Nanobody design against Rickettsia felis ribosomal protein bL12

Target, large ribosomal subunit protein bL12 from Rickettsia felis: MADLAKIEEQLSSLTLMQAAELVKMLEEKWGVSAAAPVAVAAAGAAAPAAEAAAEKTEFEIVLMAAGDKKVEVIKVVKDITGLGLIEAKKLVDEAPKPMKSNVKKAEAEEIKGKLEAAGAKVELK

Starting binder, a nanobody (VHH): ELQLVESGGGLVQAGGSLTVSCAASGRTLSNYIMGWSRQAPGKERELVAGIFDPDFIDYADTVKGRFTISRDNAKNTLYLQMNSLKPEDTAMYYCAAFDLYSSSSDWDYWGQGTQVTVSG

In silico complex, binder last:
Amino acid sequence: MADLAKIEEQLSSLTLMQAAELVKMLEEKWGVSAAAPVAVAAAGAAAPAAEAAAEKTEFEIVLMAAGDKKVEVIKVVKDITGLGLIEAKKLVDEAPKPMKSNVKKAEAEEIKGKLEAAGAKVELK
Amino acid sequence: ELQLVESGGGLVQAGGSLTVSCAASGRTLSNYIMGWSRQAPGKERELVAGIFDPDFIDYADTVKGRFTISRDNAKNTLYLQMNSLKPEDTAMYYCAAFDLYSSSSDWDYWGQGTQVTVSG
């Protein structure tokens, strides 16, 4: 198993066109098909685990508790959700409660950080 | 026992400006979301603006960019600066308070209202 890390490094330096051509050549040599994701997904291990399987692309932000600074948490919730003042207070009072879904990782972590800085307890699911 | 008294209403020409005030007594405003609502004849009361502090302000889409809500905790007073007034803004304007730390889901206190009439 000499050089999987080195092979990965070399593959990462390829352009997208070069990577596509390499996949085609390997398909021919090995008598397998990567053109049908369903067939690759059936094998499971052929999915690009390093790119997607270890990391979610979208998250659900769940407010677990408001903490000691309820006002600050309500401000952040209102800003994030676009709810009115009353609705944002209601959401915070009803915690634990989902407040936003289908949020990309970078945005979800930013929102979690803002809420935690305000004293809230937050989970990304 | 929080008492709210509105003042500053009156008649103004379309395109004009007017400031209404809400004086609070009985308690300090520090724990309250304050708001202005309005009710035109034959219509339902609608929230116009709400404020807790300068970073926690909300406006109705119909008044955004024309109205400015502010509060002075030292004077225990809420203000609504209304610019570029339209005849559609004619209504009774009510001051309201909502205790941020209660489990209430509705406005706790209301004033008596001040009439704003926009002619033109």

The site on the target spans two helical stretches and the loop residue Gly84. One stretch contributes Lys70, Val71, Ile74, Lys75 and Lys78, and the other Leu85, Ile86, Glu87, Lys89, Lys90 and Asp93. Residues are numbered sequentially along each chain, without an antibody numbering scheme. All structures and binding outcomes here are computed predictions, and none comes from an assay.

Candidate 1. The binder mutations p.Asp53Tyr/p.Leu100Tyr put aromatic rings into the CDR2 and CDR3 loops. The starting design cannot be placed reliably on the target, so its residues have no known partners. Were the binder to take on this pair, the predicted result would be weaker binding. The variant's placement is also uncertain, and the loss cannot be assigned to either tyrosine alone.

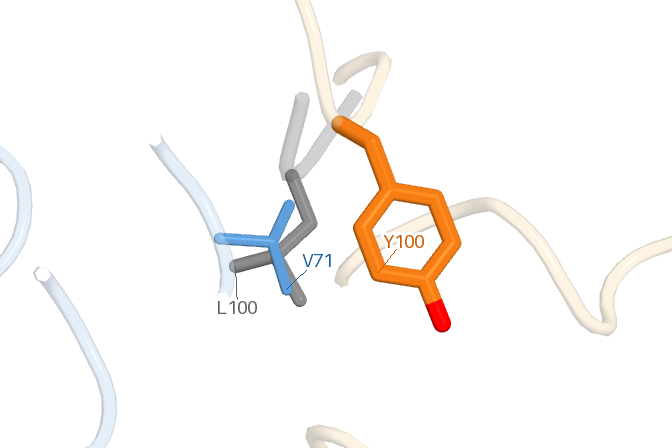
Close-up of p.Leu100Tyr near target Val71, with the old binder laid onto the new pose, the old side chain in gray, the new one in orange and the target in blue. These views use one predicted model apiece and draw its polar contacts as dashes; the text follows the consensus of the predictions, so the two can differ.

Candidate 2. In CDR2, p.Asp58Tyr replaces a small acidic residue, whose contacts are unknown, with a large neutral ring. With the starting design as the baseline, the mutation lowers predicted affinity. No dependable pose emerges to show whether the lost charge or the added bulk is responsible, and Asp58 stays.

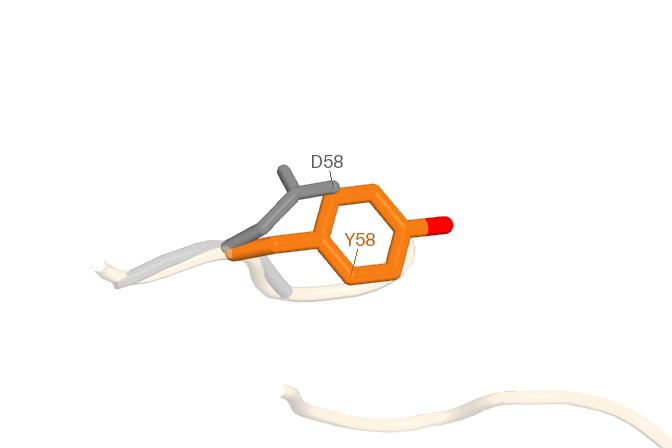
Close-up of p.Asp58Tyr, with the old binder laid onto the new pose and no target residue near enough to draw.

Candidate 3. The mutation p.Phe52Met trades a CDR2 ring with no established partners for a flexible hydrophobic chain. The variant's modelled engagement with the target likely remains steady. Its position on the target is still unresolved, and the mutation is not carried forward.

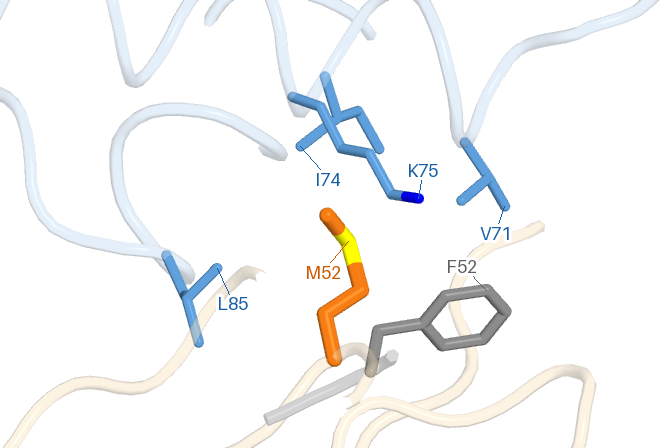
Close-up of p.Phe52Met with target Val71, Ile74, Lys75 and Leu85.

Candidate 4. With p.Gly50Val, a CDR2 position that has no side chain receives a branched one. Predicted affinity after this mutation is essentially unchanged. The extra bulk seems tolerated but does not settle the binder into a pose, so the starting design remains the best so far.

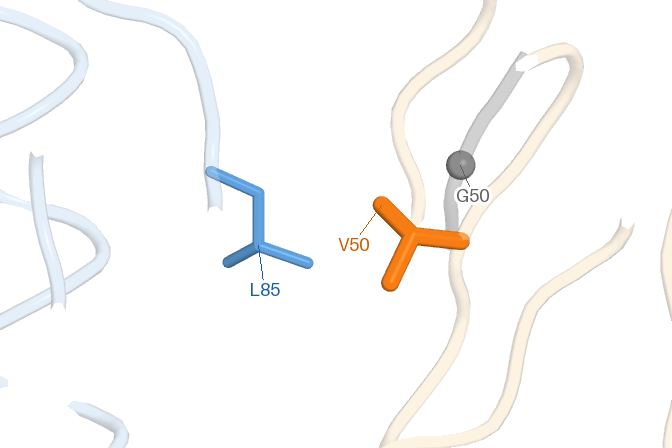
Close-up of p.Gly50Val with target Leu85.

Candidate 5. In CDR3, p.Ser102Trp puts the largest aromatic side chain in place of a small polar one whose contacts are undetermined. Were the binder to adopt it, the expected result would be about the same binding. The added hydrophobic surface brings no well-defined interface, and Ser102 is retained.

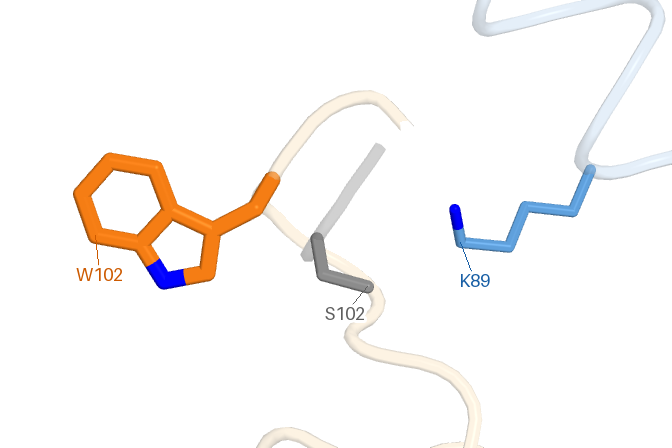
Close-up of p.Ser102Trp with target Lys89.

Candidate 6. The mutation p.Phe52Tyr keeps the CDR2 ring and adds a hydroxyl group. Against the starting design, it leaves predicted affinity near baseline. The pose stays uncertain and the mutation is set aside. Since phenylalanine, methionine and tyrosine fare alike, the position appears to have little preference among them in this background.

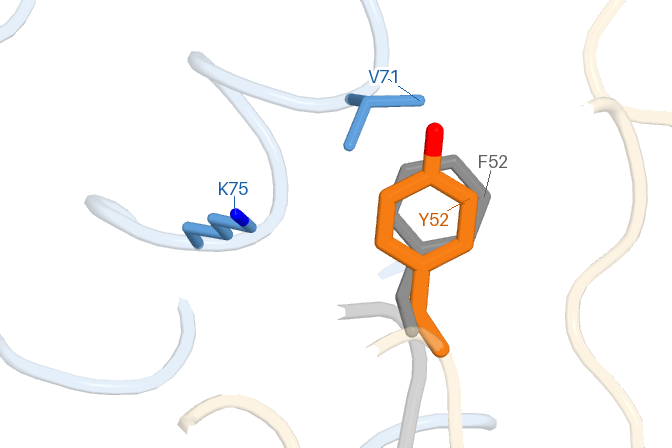
Close-up of p.Phe52Tyr with target Val71 and Lys75.

Candidate 7. The mutation p.Asp53Asn removes a negative charge from CDR2 while nearly preserving the residue's shape. In the model, this variant's engagement with the target likely holds steady. With no trustworthy contacts before or after, this says little about the value of that charge in a formed interface. Asp53 stays.

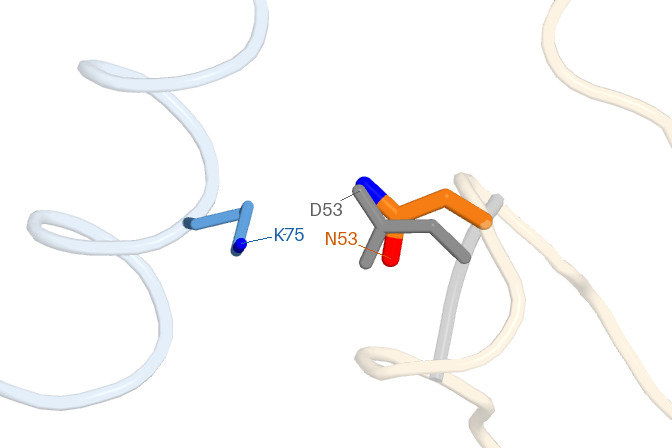
Close-up of p.Asp53Asn with target Lys75.

Candidate 8. The pair p.Phe52Trp/p.Tyr101Met enlarges a ring in CDR2 and removes one from CDR3, again at positions without assigned partners. Computed affinity after these mutations is reduced. There is no reliable structure to explain the loss, which could come from either change, and both are dropped.

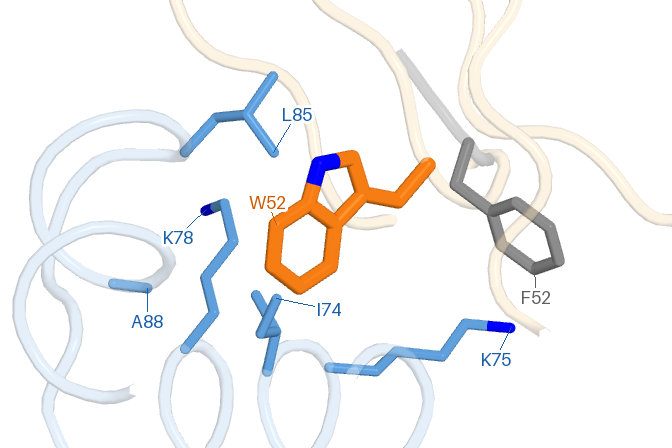
Close-up of p.Phe52Trp with target Ile74, Lys75, Lys78, Leu85 and Ala88, the old binder laid onto the new pose.

Candidate 9. In CDR2, p.Ile57Gln exchanges a branched hydrophobic residue of unknown role for a polar amide. Were the binder to carry it, the predicted result would be a decline in binding. The variant has no convincing pose either. Isoleucine may help support the local fold, though no contact confirms this, and it is kept.

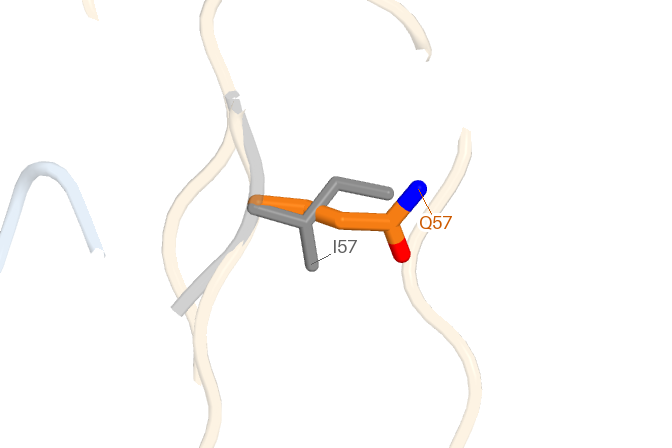
Close-up of p.Ile57Gln, with the old binder laid onto the new pose and no target residue within drawing range.

Candidate 10. The mutation p.Phe56Leu swaps a CDR2 ring, which has no defined contacts, for a smaller aliphatic side chain. With the starting design as the baseline, it raises predicted affinity. The binder now takes a credible pose, with Leu56 resting against target Lys75 and Leu85. Leucine plausibly fits between Leu85 and the hydrocarbon stem of the lysine more easily than a broad, rigid ring does. This becomes the best design so far.

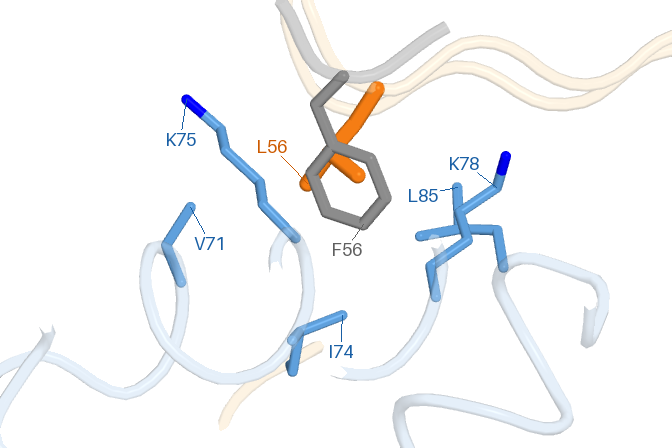
Close-up of p.Phe56Leu with target Val71, Ile74, Lys75, Lys78 and Leu85.

Candidate 11. In CDR3, p.Leu100Ile moves the side chain's branch closer to the backbone. Binder Leu100 lies against target Lys70, Val71 and Ile74 and makes a backbone hydrogen bond to Lys70. The variant's modelled engagement with the target likely intensifies slightly. Ile100 keeps the hydrogen bond and the contacts with Val71 and Ile74, but gives up the packing against Lys70. Nearby, binder Ser102 gains a backbone hydrogen bond to target Lys70, and binder Ser105 meets target Lys90. The benefit may therefore come from how isoleucine positions the loop. The mutation is carried forward with Leu56.

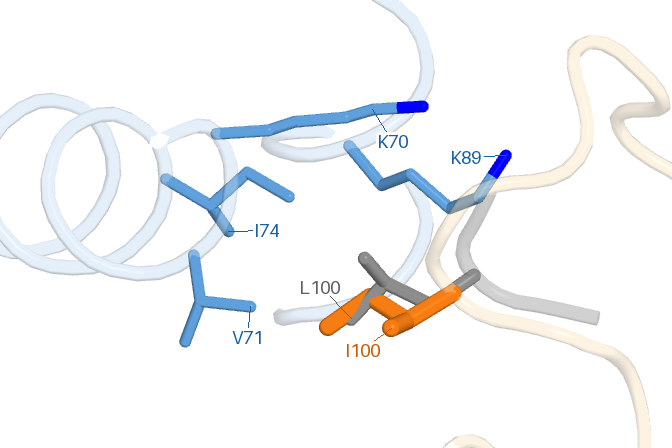
Close-up of p.Leu100Ile with target Lys70, Val71, Ile74 and Lys89.

Candidate 12. The pair p.Phe98Leu/p.Asp99Glu shrinks one CDR3 residue and lengthens its acidic neighbor. Binder Phe98 contacts target Ile86 and Lys89, while Asp99 only grazes Lys89. Predicted affinity after the two mutations is improved. Leu98 holds on to Lys89 but no longer reaches Ile86, Glu99 remains marginal, and binder Tyr101 gains a contact with target Lys70. A small resettling of CDR3 could account for the gain, but neither mutation is tested alone, so neither can take the credit. Both enter the best design so far.

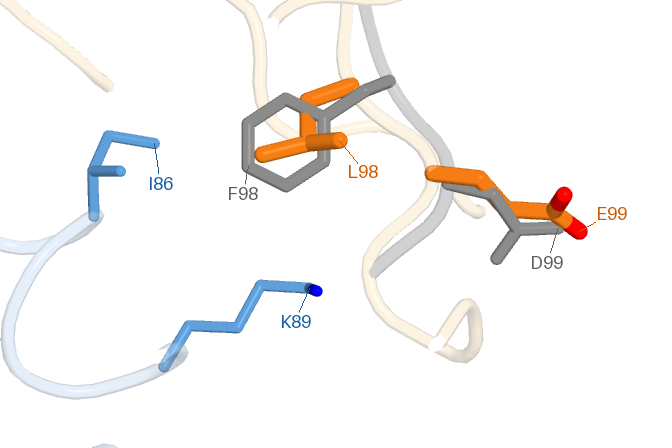
Close-up of p.Phe98Leu/p.Asp99Glu with target Ile86 and Lys89.

Candidate 13. The mutation p.Ile100Leu restores the original residue beside the new Leu98 and Glu99. Binder Ile100 touches target Val71 and Ile74 and bonds through its backbone to Lys70. Were the binder to revert, the expected result would be weaker binding. Leu100 keeps the bond and the Val71 contact but here loses Ile74. Binder Tyr101 also leaves target Val71 and Ser102 loses its bond to Lys70, although binder Ile33 picks up target Lys89. In both comparisons with leucine, the Ser102 bond accompanies isoleucine, which supports the inference that this side chain helps arrange the loop. Ile100 stays.

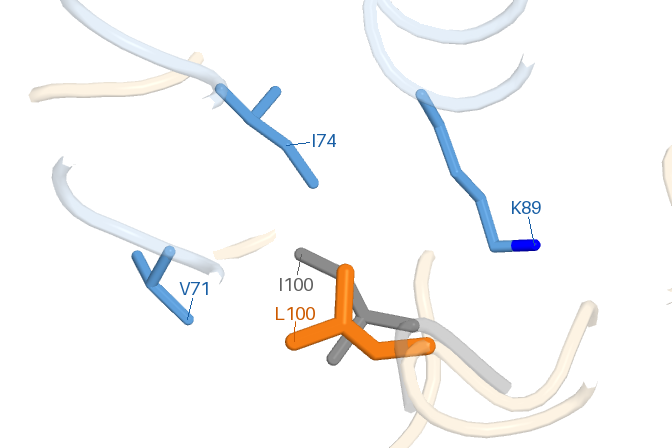
Close-up of p.Ile100Leu with target Val71, Ile74 and Lys89.

Candidate 14. The pair p.Ile100Val/p.Trp107Phe trims two CDR3 side chains. Binder Ile100 sits on target Val71 and Ile74, and Trp107 on target Ile86. Relative to the best design so far, the pair slightly lowers predicted affinity. Val100 retains Val71 and the backbone bond to Lys70 but loses Ile74, while Phe107 still meets Ile86. Elsewhere, binder Ile33 parts from Ile86. Binder Asp58 stops packing against target Leu85, moves away from the like charge of Glu87 and forms a salt bridge with Lys78. The lost hydrophobic contact may outweigh the better charge pairing, though the effects of the two mutations cannot be separated. Neither is kept.

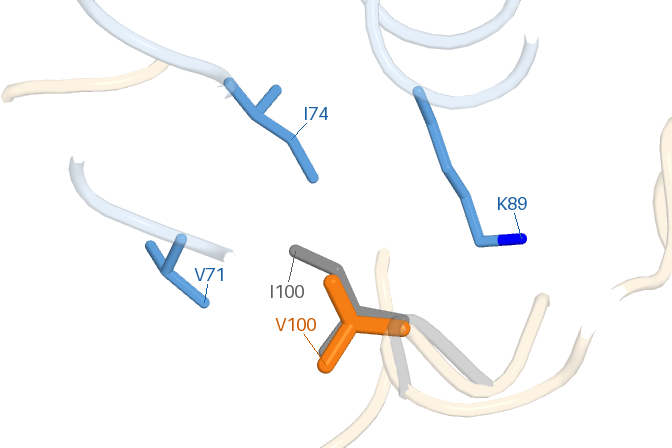
Close-up of p.Ile100Val with target Val71, Ile74 and Lys89.

Candidate 15. In CDR2, p.Asp58Glu extends an acidic side chain by one carbon. Binder Asp58 contacts target Lys78, Gly84 and Leu85, hydrogen bonds to the Leu85 backbone, and lies near the similarly charged Glu87. The variant's computed engagement with the target likely remains steady. Glu58 loses the Lys78 contact but preserves the rest, including the closeness to Glu87. Either acid seems able to supply the hydrogen bond, whereas the tyrosine tried earlier lacks their carboxylate. Asp58 is retained.

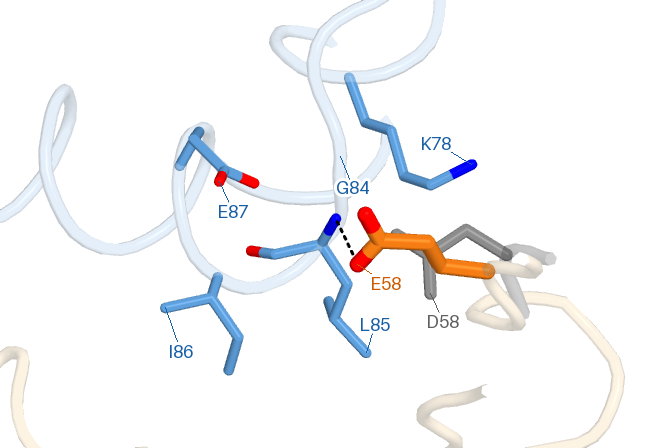
Close-up of p.Asp58Glu with target Lys78, Gly84, Leu85, Ile86 and Glu87.

Candidate 16. The mutation p.Asp108Gln replaces a CDR3 acid that has no persistent target contact with a neutral amide. Predicted affinity after this mutation is slightly improved. Gln108 makes no lasting contact either, so the interface does not explain the gain, although an indirect effect on loop shape or overall charge is possible. The mutation is kept.

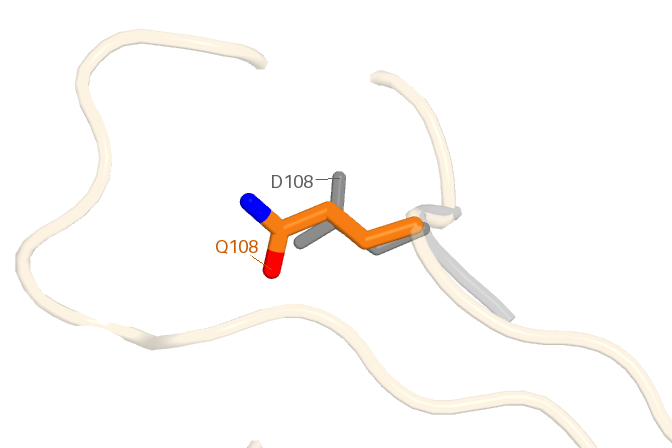
Close-up of p.Asp108Gln, with no target residue close enough to show.

The best design overall carries p.Phe56Leu/p.Phe98Leu/p.Asp99Glu/p.Leu100Ile/p.Asp108Gln. It is predicted to bind far better than the starting design, and its interface is modelled with moderate confidence.

Final binder: ELQLVESGGGLVQAGGSLTVSCAASGRTLSNYIMGWSRQAPGKERELVAGIFDPDLIDYADTVKGRFTISRDNAKNTLYLQMNSLKPEDTAMYYCAALEIYSSSSDWQYWGQGTQVTVSG

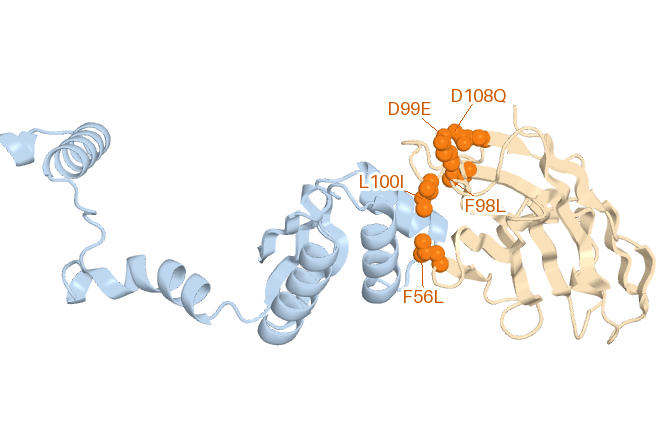
The whole final complex, with the target in pale blue, the binder in pale orange and the side chains that differ from the start as orange spheres.

The predictions favor a binder that covers the target's hydrophobic Val71, Ile74, Leu85 and Ile86 with side chains of closely matched shape. The clearest preferences are leucine at binder position 56, which in the final model lies against target Ile74, Lys75 and Leu85, and isoleucine at position 100, against Val71 and Ile74. Leu98, on target Lys89, is supported only together with Glu99. Other hydrophobic and aromatic binder residues complete the cover: Ile33 on Leu85 and Ile86, Phe52 on Val71, Tyr101 on Lys70 and Val71, and Trp107 on Ile86.

Around this patch, the favored design gives the target's lysines polar partners. Binder Asp53 forms a salt bridge with Lys75, and backbone hydrogen bonds link binder Ile57 to Lys78, Ile100 and Ser102 to Lys70, and Ser102 and Ser104 to Lys89. An acid of either length at position 58 bonds to the backbone of target Leu85. Away from the contacts, glutamine is slightly preferred to aspartate at position 108.

The predictions disfavor leucine at position 100 and, mildly, trimming positions 100 and 107 together. They also count against glutamine at 57 and tyrosine at 58, and no candidate that adds or enlarges an aromatic ring improves predicted binding. Those last findings come from designs without a reliable pose, so they are weaker guides than the preference for well-fitted aliphatic side chains.